The target was bacterial exodeoxyribonuclease III.

Target sequence: MSWTLATFNVNGIRARLPLLLDWLAARGPQVVCLQETKAPDADFPRQALQEAGYVVHCWGQKAFNGVAVLTKSQPQEVRVGFDGGRPEDQARLLSVLVDGVWVVNCYVPQGREVGDPAFAYKLEFLAQLRGWLAANFQPRQRLVLTGDMNVAPEDLDVFDPKRMAGKVGCHPEERRALAALGLRDCFRLHHPGVKQFTFWDYRLPKSFERNLGWRLDLVLASRPLAKLCASCEVDIGPRGLAKPSDHTPVLAGFDLGQA

Starting nanobody, numbered sequentially along the chain: QVQLVETGGGLVQPGGSLRLSCTASGFNFSRYMMNWVRQAPGKGLEWLSSIVAATGFKTYADSVKGRFTISRDNAKNTLYLQMNSLQPDDTAVYFCARLYFIGDDVYFLYWGQGTQVTVSS

Here is the predicted structure of the unmutated complex.
Amino acid sequence: MSWTLATFNVNGIRARLPLLLDWLAARGPQVVCLQETKAPDADFPRQALQEAGYVVHCWGQKAFNGVAVLTKSQPQEVRVGFDGGRPEDQARLLSVLVDGVWVVNCYVPQGREVGDPAFAYKLEFLAQLRGWLAANFQPRQRLVLTGDMNVAPEDLDVFDPKRMAGKVGCHPEERRALAALGLRDCFRLHHPGVKQFTFWDYRLPKSFERNLGWRLDLVLASRPLAKLCASCEVDIGPRGLAKPSDHTPVLAGFDLGQA
Amino acid sequence: QVQLVETGGGLVQPGGSLRLSCTASGFNFSRYMMNWVRQAPGKGLEWLSSIVAATGFKTYADSVKGRFTISRDNAKNTLYLQMNSLQPDDTAVYFCARLYFIGDDVYFLYWGQGTQVTVSS
Repeated sequence: MSWTLATFNVNGIRARLPLLLDWLAARGPQVVCLQETKAPDADFPRQALQEAGYVVHCWGQKAFNGVAVLTKSQPQEVRVGFDGGRPEDQARLLSVLVDGVWVVNCYVPQGREVGDPAFAYKLEFLAQLRGWLAANFQPRQRLVLTGDMNVAPEDLDVFDPKRMAGKVGCHPEERRALAALGLRDCFRLHHPGVKQFTFWDYRLPKSFERNLGWRLDLVLASRPLAKLCASCEVDIGPRGLAKPSDHTPVLAGFDLGQA
Repeated sequence: QVQLVETGGGLVQPGGSLRLSCTASGFNFSRYMMNWVRQAPGKGLEWLSSIVAATGFKTYADSVKGRFTISRDNAKNTLYLQMNSLQPDDTAVYFCARLYFIGDDVYFLYWGQGTQVTVSS
């Protein structure tokens, strides 16, 4: 069975809806994880995505953050946040059990700057994520943690690693926190040594054309699921279109088969 | 009900030291990052330091780095701020706080009544 999963930080679902619908029609993944939807649940464009053939689950807030999971099959379980999603919580985590796979969709806090409380909040979020994964799942389960992790795992994942050393996005504490999750990076398993980014800052002039980017959008799998990963590719096409997100989708294929 | 109670403020000469304490109740202290902030006379709130709950990782504003040390004792539900090499512009009311974020902006979710620190010769 060829099973495909995509992650895409859309940077505003309503602004990107035409681009997203065209992309879904062209690629048709079995599961799509979205981040930075920037729409409360009442304003989320559920009907358009349902008409595109997807079951829609979303957790949003006004103007900021927001996550959604689109699936071709009906999920058997849905989990909002770490503990059900309280009103004061940021909408950053949405998980589904679908097709025998736990799909954990995550939008990690960006963290601003090292001398900012947002950086401590980012590290706290990553530590909470680790504890939550350990408490709720077993290593033998098929699980994928995917989304915008806001951490470039290695220097290869940053356009100028010497200049960026110690800054948010590639800080040693962030990389330790990401590594401590104990999950396998599906892109890097298939592309050791390849310099490929998923994010190009709008504010940096011609960052996309100059390839001044970061790999922040990851597909992190448990060992049993990682062994079934047949491909993991960055689809840079949408970044070059009109009104693009500052991120681009990442697609992973898994041979779920009879296993 | 969440309560945060700061103690340990006082009058100190320039170059002196103080240790502030914050006793927490009404929530699971060991699960939350904790913060120190201050408000100098006629000024806005200034974040000083955070300590991550799970790892104990500590961050500091540039204005206090090297002089202040944040720590916590989860068994006593207590947060600390060791302040060394105090100068007159450290004069402020000091608060411990739990923060939350709306987009990129940080806000105090809970804070105490504060403790006054006055540095003067």

All structures and effects described here were predicted by computation, and none was tested experimentally.

## Step 1: R31N and F57H

Carrying R31N and F57H, the binder was predicted to bind far worse than the starting design. In CDR2, F57 had rested against target residues F119, L123 and E173, whereas R31 in CDR1 had only grazed target E124. The variant could not be placed reliably. A smaller, more polar histidine may have suited that partly hydrophobic patch poorly, although the two mutations were not separated. The starting sequence remained the working design.

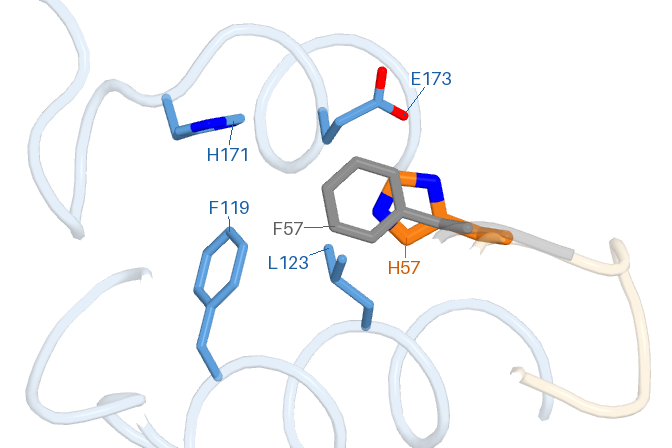
F57H is shown with the old side chain in gray, the new one in orange, and target F119, L123, H171 and E173 in blue. These views use one predicted model apiece and draw its polar contacts as dashes; the description keeps to bonds found in a majority of the models.

## Step 2: V52W and A53K

In the V52W and A53K variant, the modelled association with the target was far weaker than in the working design. Within CDR2, V52 had fitted against target A120, L123 and E124, and A53 had formed a backbone hydrogen bond to E124. No dependable binding geometry emerged after the change. Two much larger side chains plausibly crowded this target helix, and both were discarded.

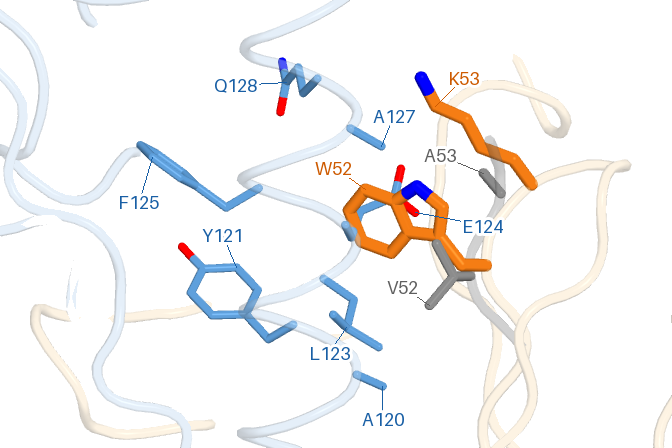
V52W and A53K are shown near target A120, L123 and E124, with the variant laid onto the earlier pose.

## Step 3: V106P

All told, the V106P variant was predicted to bind the target more strongly. This CDR3 position lay against target P117 both before and after, while binder L99 lost its contact with P117. The contacts therefore did not explain the gain, though proline may have restricted the loop to a useful shape. V106P entered the working design.

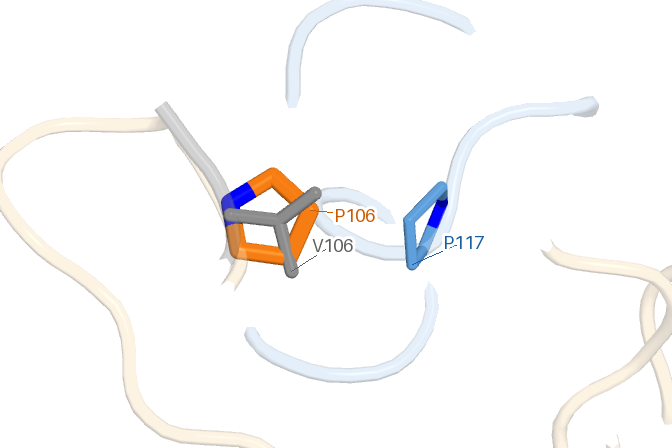
V106P is shown beside target P117.

## Step 4: Y100G and I102R

Grafting Y100G and I102R onto the working design improved its computed grip on the target. In CDR3, Y100 had leaned on target E88 and I102 on target F64. Afterwards G100 made no lasting contact, and R102 merely brushed target F64 and Q90. These sparser contacts offered no explanation. Glycine's flexibility or a positive charge near the target's acidic E88 and D89 might have helped, but neither mutation was tried alone. Both were carried forward.

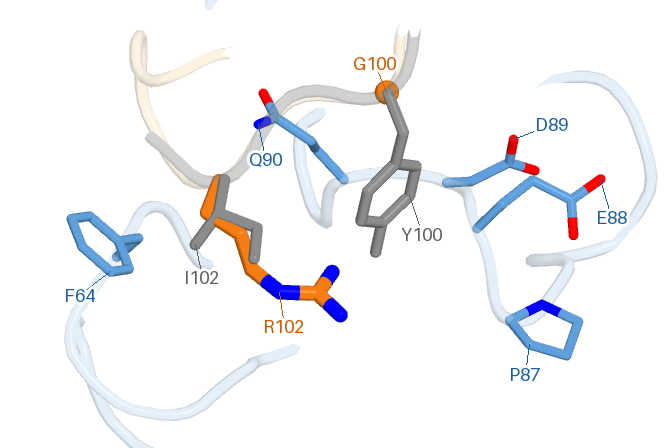
Y100G and I102R are shown with target F64, E88, D89 and Q90.

## Step 5: R31N and M33A

It seemed that R31N and M33A left predicted affinity about where it was. In CDR1, N31 replaced arginine's glancing contacts with a backbone hydrogen bond to target Q128. A33 lost methionine's reach to target Y121, stayed against A120 and E124, and added a backbone hydrogen bond to the latter. Binder A54 also bonded to target E124, and binder L99 returned to target P117. Gains and losses perhaps cancelled, and neither mutation was kept.

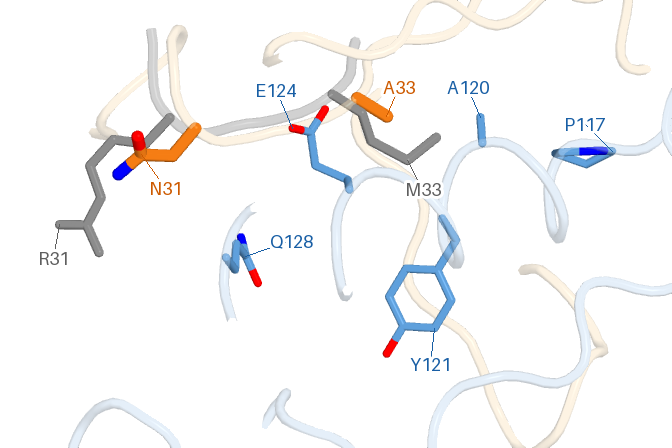
M33A and R31N are shown with target A120, Y121, E124 and Q128.

## Step 6: V52I and L109M

Carrying V52I and L109M, the binder was expected to bind much like the working design. I52 retained target L123 and E124 but lost A120, while M109 in CDR3 met target E88 as leucine had. Elsewhere, binder Y32 and L99 gained contacts and binder F57 lost some. These conservative hydrophobic exchanges appeared to be tolerated, but they were not adopted.

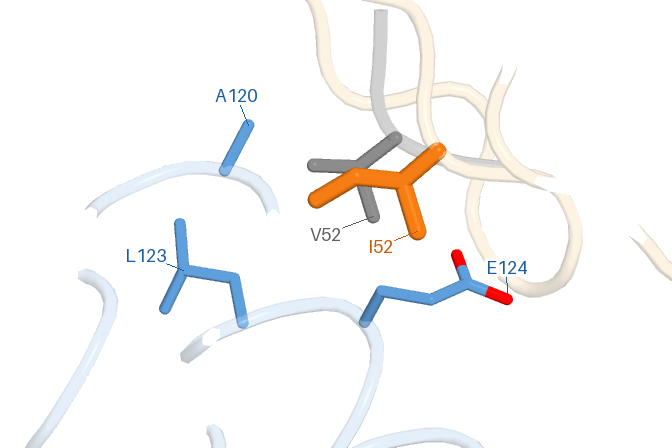
V52I is shown with target A120, L123 and E124.

## Step 7: A53G

In the A53G variant, predicted binding was about as strong as in the working design. The backbone hydrogen bond to target E124 survived, and binder M33 gained one to the same residue. Alanine's methyl group thus seemed dispensable, as would suit a contact made through the main chain. The working design kept A53.

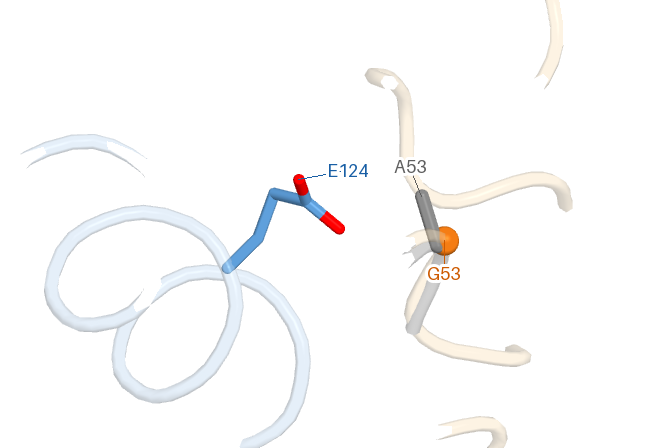
A53G is shown beside target E124.

## Step 8: M33P and P106N

All told, the M33P and P106N variant bound the target more strongly in the model. Where P106 had touched target P117, N106 hydrogen-bonded to target Q61, N65 and Q90 and lay against F64. An amide can both donate and accept hydrogen bonds, which probably suited these polar loops. P33 kept target A120 and E124 but gave up Y121.

The binder also shifted, bringing its N35 and L99 onto target P117 and its A54 into a backbone hydrogen bond with target E124. Some contacts lapsed, including that of binder F57 with target F119. This step alone could not apportion the credit, and both mutations joined the working design.

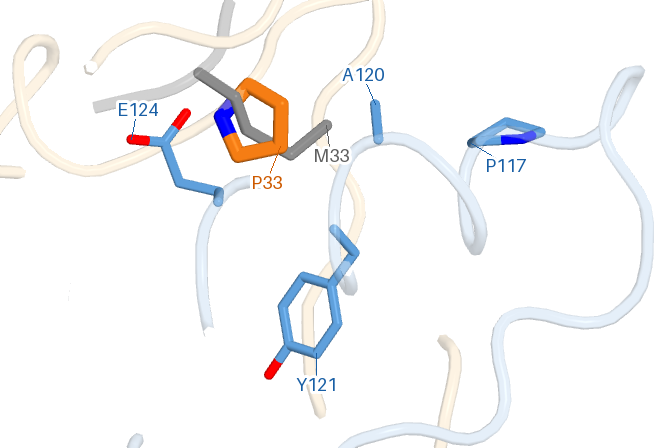
M33P is shown with target P117, A120, Y121 and E124.

## Step 9: L109V

Introducing L109V into the working design greatly loosened its predicted grip. L109 had only skimmed target P117, and V109 had no persistent contact, so the direct loss hardly accounted for the result. However, the binder moved: its F101 left target Q61 and E88 and met Y121, and its L99 left target A118. Leucine may have supported the CDR3 conformation better than the shorter, β-branched valine, and it was retained.

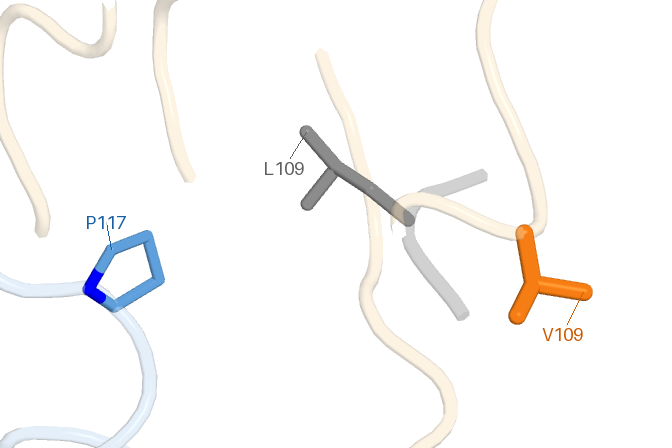
L109V is shown with target P117.

## Step 10: P33M and N106V

Restoring two starting residues through P33M and N106V appeared to leave computed affinity far lower. M33 regained target Y121, but V106 sat against target P117 without any of asparagine's hydrogen bonds. As the binder repositioned, its N35 lost target P117 and its A54 lost target E124. The missing polar network was a likely contributor, although the paired change left each mutation's share uncertain. The reversions were rejected.

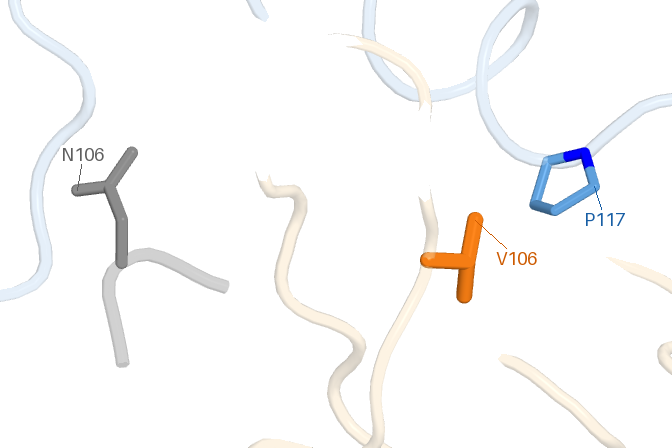
N106V is shown beside target P117, with the old binder laid onto the new pose.

## Step 11: F101T

Carrying F101T, the binder was predicted to bind far worse than the working design. The CDR3 phenylalanine had spread across target Q61, E88, D89 and Q90. Threonine instead hydrogen-bonded to the E88 backbone and made a backbone hydrogen bond to Q90. The pose changed, and binder D104 lost its salt bridge to target K62. The new bonds apparently could not replace a broad aromatic surface and the arrangement it supported, and F101 stayed.

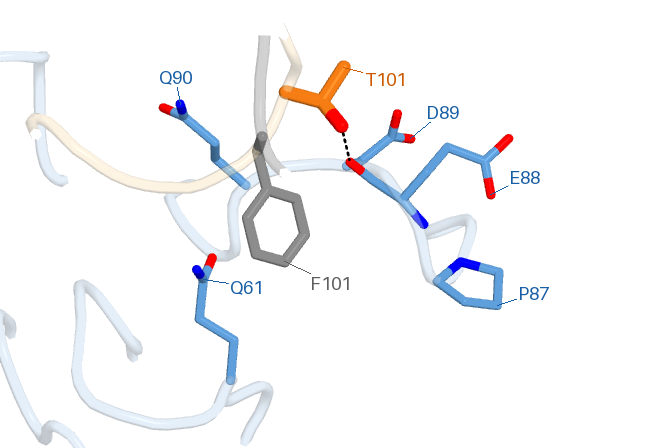
F101T is shown with target Q61, E88, D89 and Q90.

## Step 12: N106I

In the N106I variant, the modelled hold on the target was weaker than in the working design. Isoleucine, whose side chain cannot form hydrogen bonds, settled against target P117, away from Q61, F64, N65 and Q90. The shifted binder recovered some earlier contacts through W47, F57 and F101 but lost others through N35 and L99. Because binder P33 was unchanged, this comparison supported a contribution from asparagine itself, which was kept.

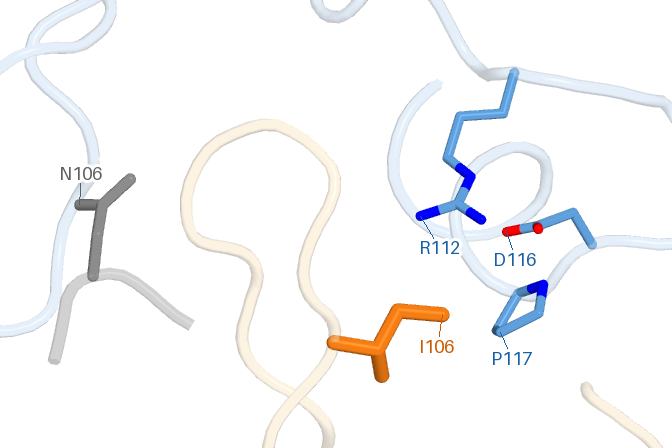
N106I is shown with target R112, D116 and P117, with the old binder laid onto the new pose.

## Step 13: A53D and F101L

All told, the A53D and F101L variant was expected to bind far more weakly. D53 preserved the backbone hydrogen bond to target E124 but placed a negative charge close to that glutamate. L101 contacted target Q90 and Y121 and no longer covered Q61, E88 or D89. Binder R102 gained backbone hydrogen bonds, yet binder D104 lost its salt bridge and binder N106 its bond to target Q61. Charge repulsion, loss of the ring or both could have been responsible, and neither mutation was retained.

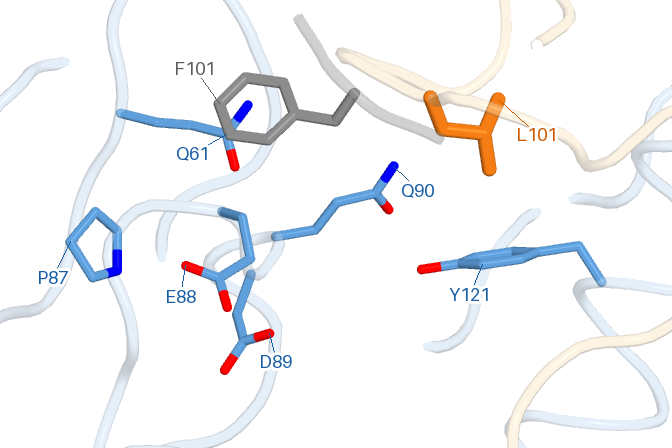
F101L is shown with target Q61, E88, D89, Q90 and Y121.

## Step 14: R31G and Y107G

Grafting R31G and Y107G onto the working design sharply loosened its computed grip. Binder position 31 made only marginal contact in either form. By contrast, Y107 in CDR3 had hydrogen-bonded to target R92 and lain against R112 and Y121, and glycine preserved none of this. Binder L99, F101 and D104 also lost contacts. Removing the tyrosine was the likelier cause, though it was not tested alone, and the variant was set aside.

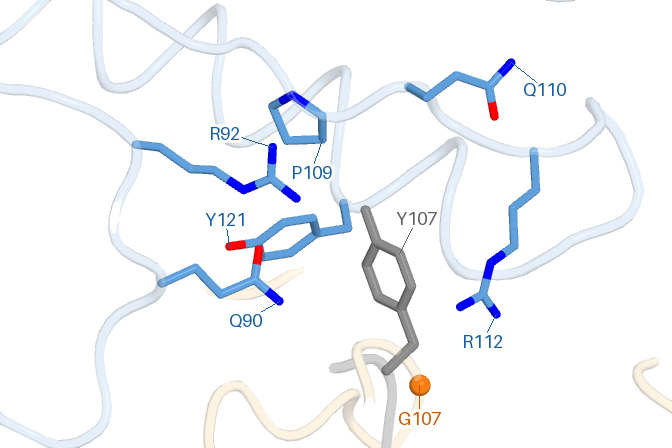
Y107G is shown with target R92, R112 and Y121.

## The resulting design and the target's preferences

The best design overall was that of step 8. It carried M33P, Y100G, I102R and V106N relative to the start and was predicted to bind far better, with a confidently modelled interface.

Final sequence: QVQLVETGGGLVQPGGSLRLSCTASGFNFSRYPMNWVRQAPGKGLEWLSSIVAATGFKTYADSVKGRFTISRDNAKNTLYLQMNSLQPDDTAVYFCARLGFRGDDNYFLYWGQGTQVTVSS

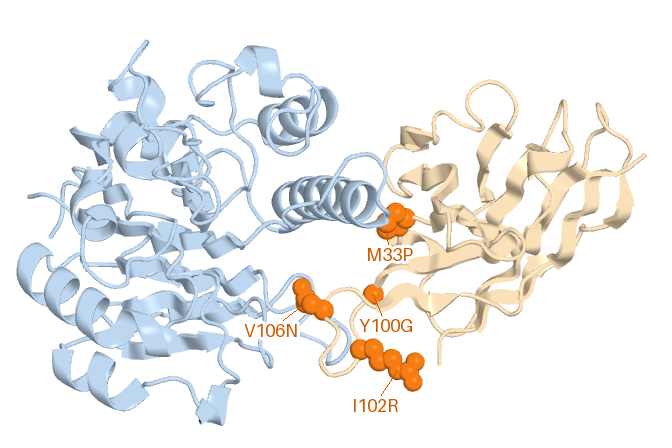
The final complex is shown with the target in pale blue, the binder in pale orange, and side chains that differ from the start as orange spheres.

The predictions favored a binder that engaged two neighbouring surfaces. Along the target helix from P117 to E124, they favored compact residues at binder positions 33, 52 and 53, backbone hydrogen bonds from positions 53 and 54, and hydrophobic contacts from W47, F57 and L99. Against the target's polar loops, they favored a CDR3 with an aromatic ring at 101, an acid at 104 facing target K62, a hydrogen-bonding amide at 106 and a tyrosine at 107. Binder G100 and R102 as a pair, and L109, were also preferred despite little direct contact.

Single mutations argued against threonine at binder position 101, isoleucine in place of N106, and valine at 109. Paired mutations argued, less directly, against bulk or charge at positions 52 and 53, histidine at 57, leucine at 101 and loss of the ring at 107.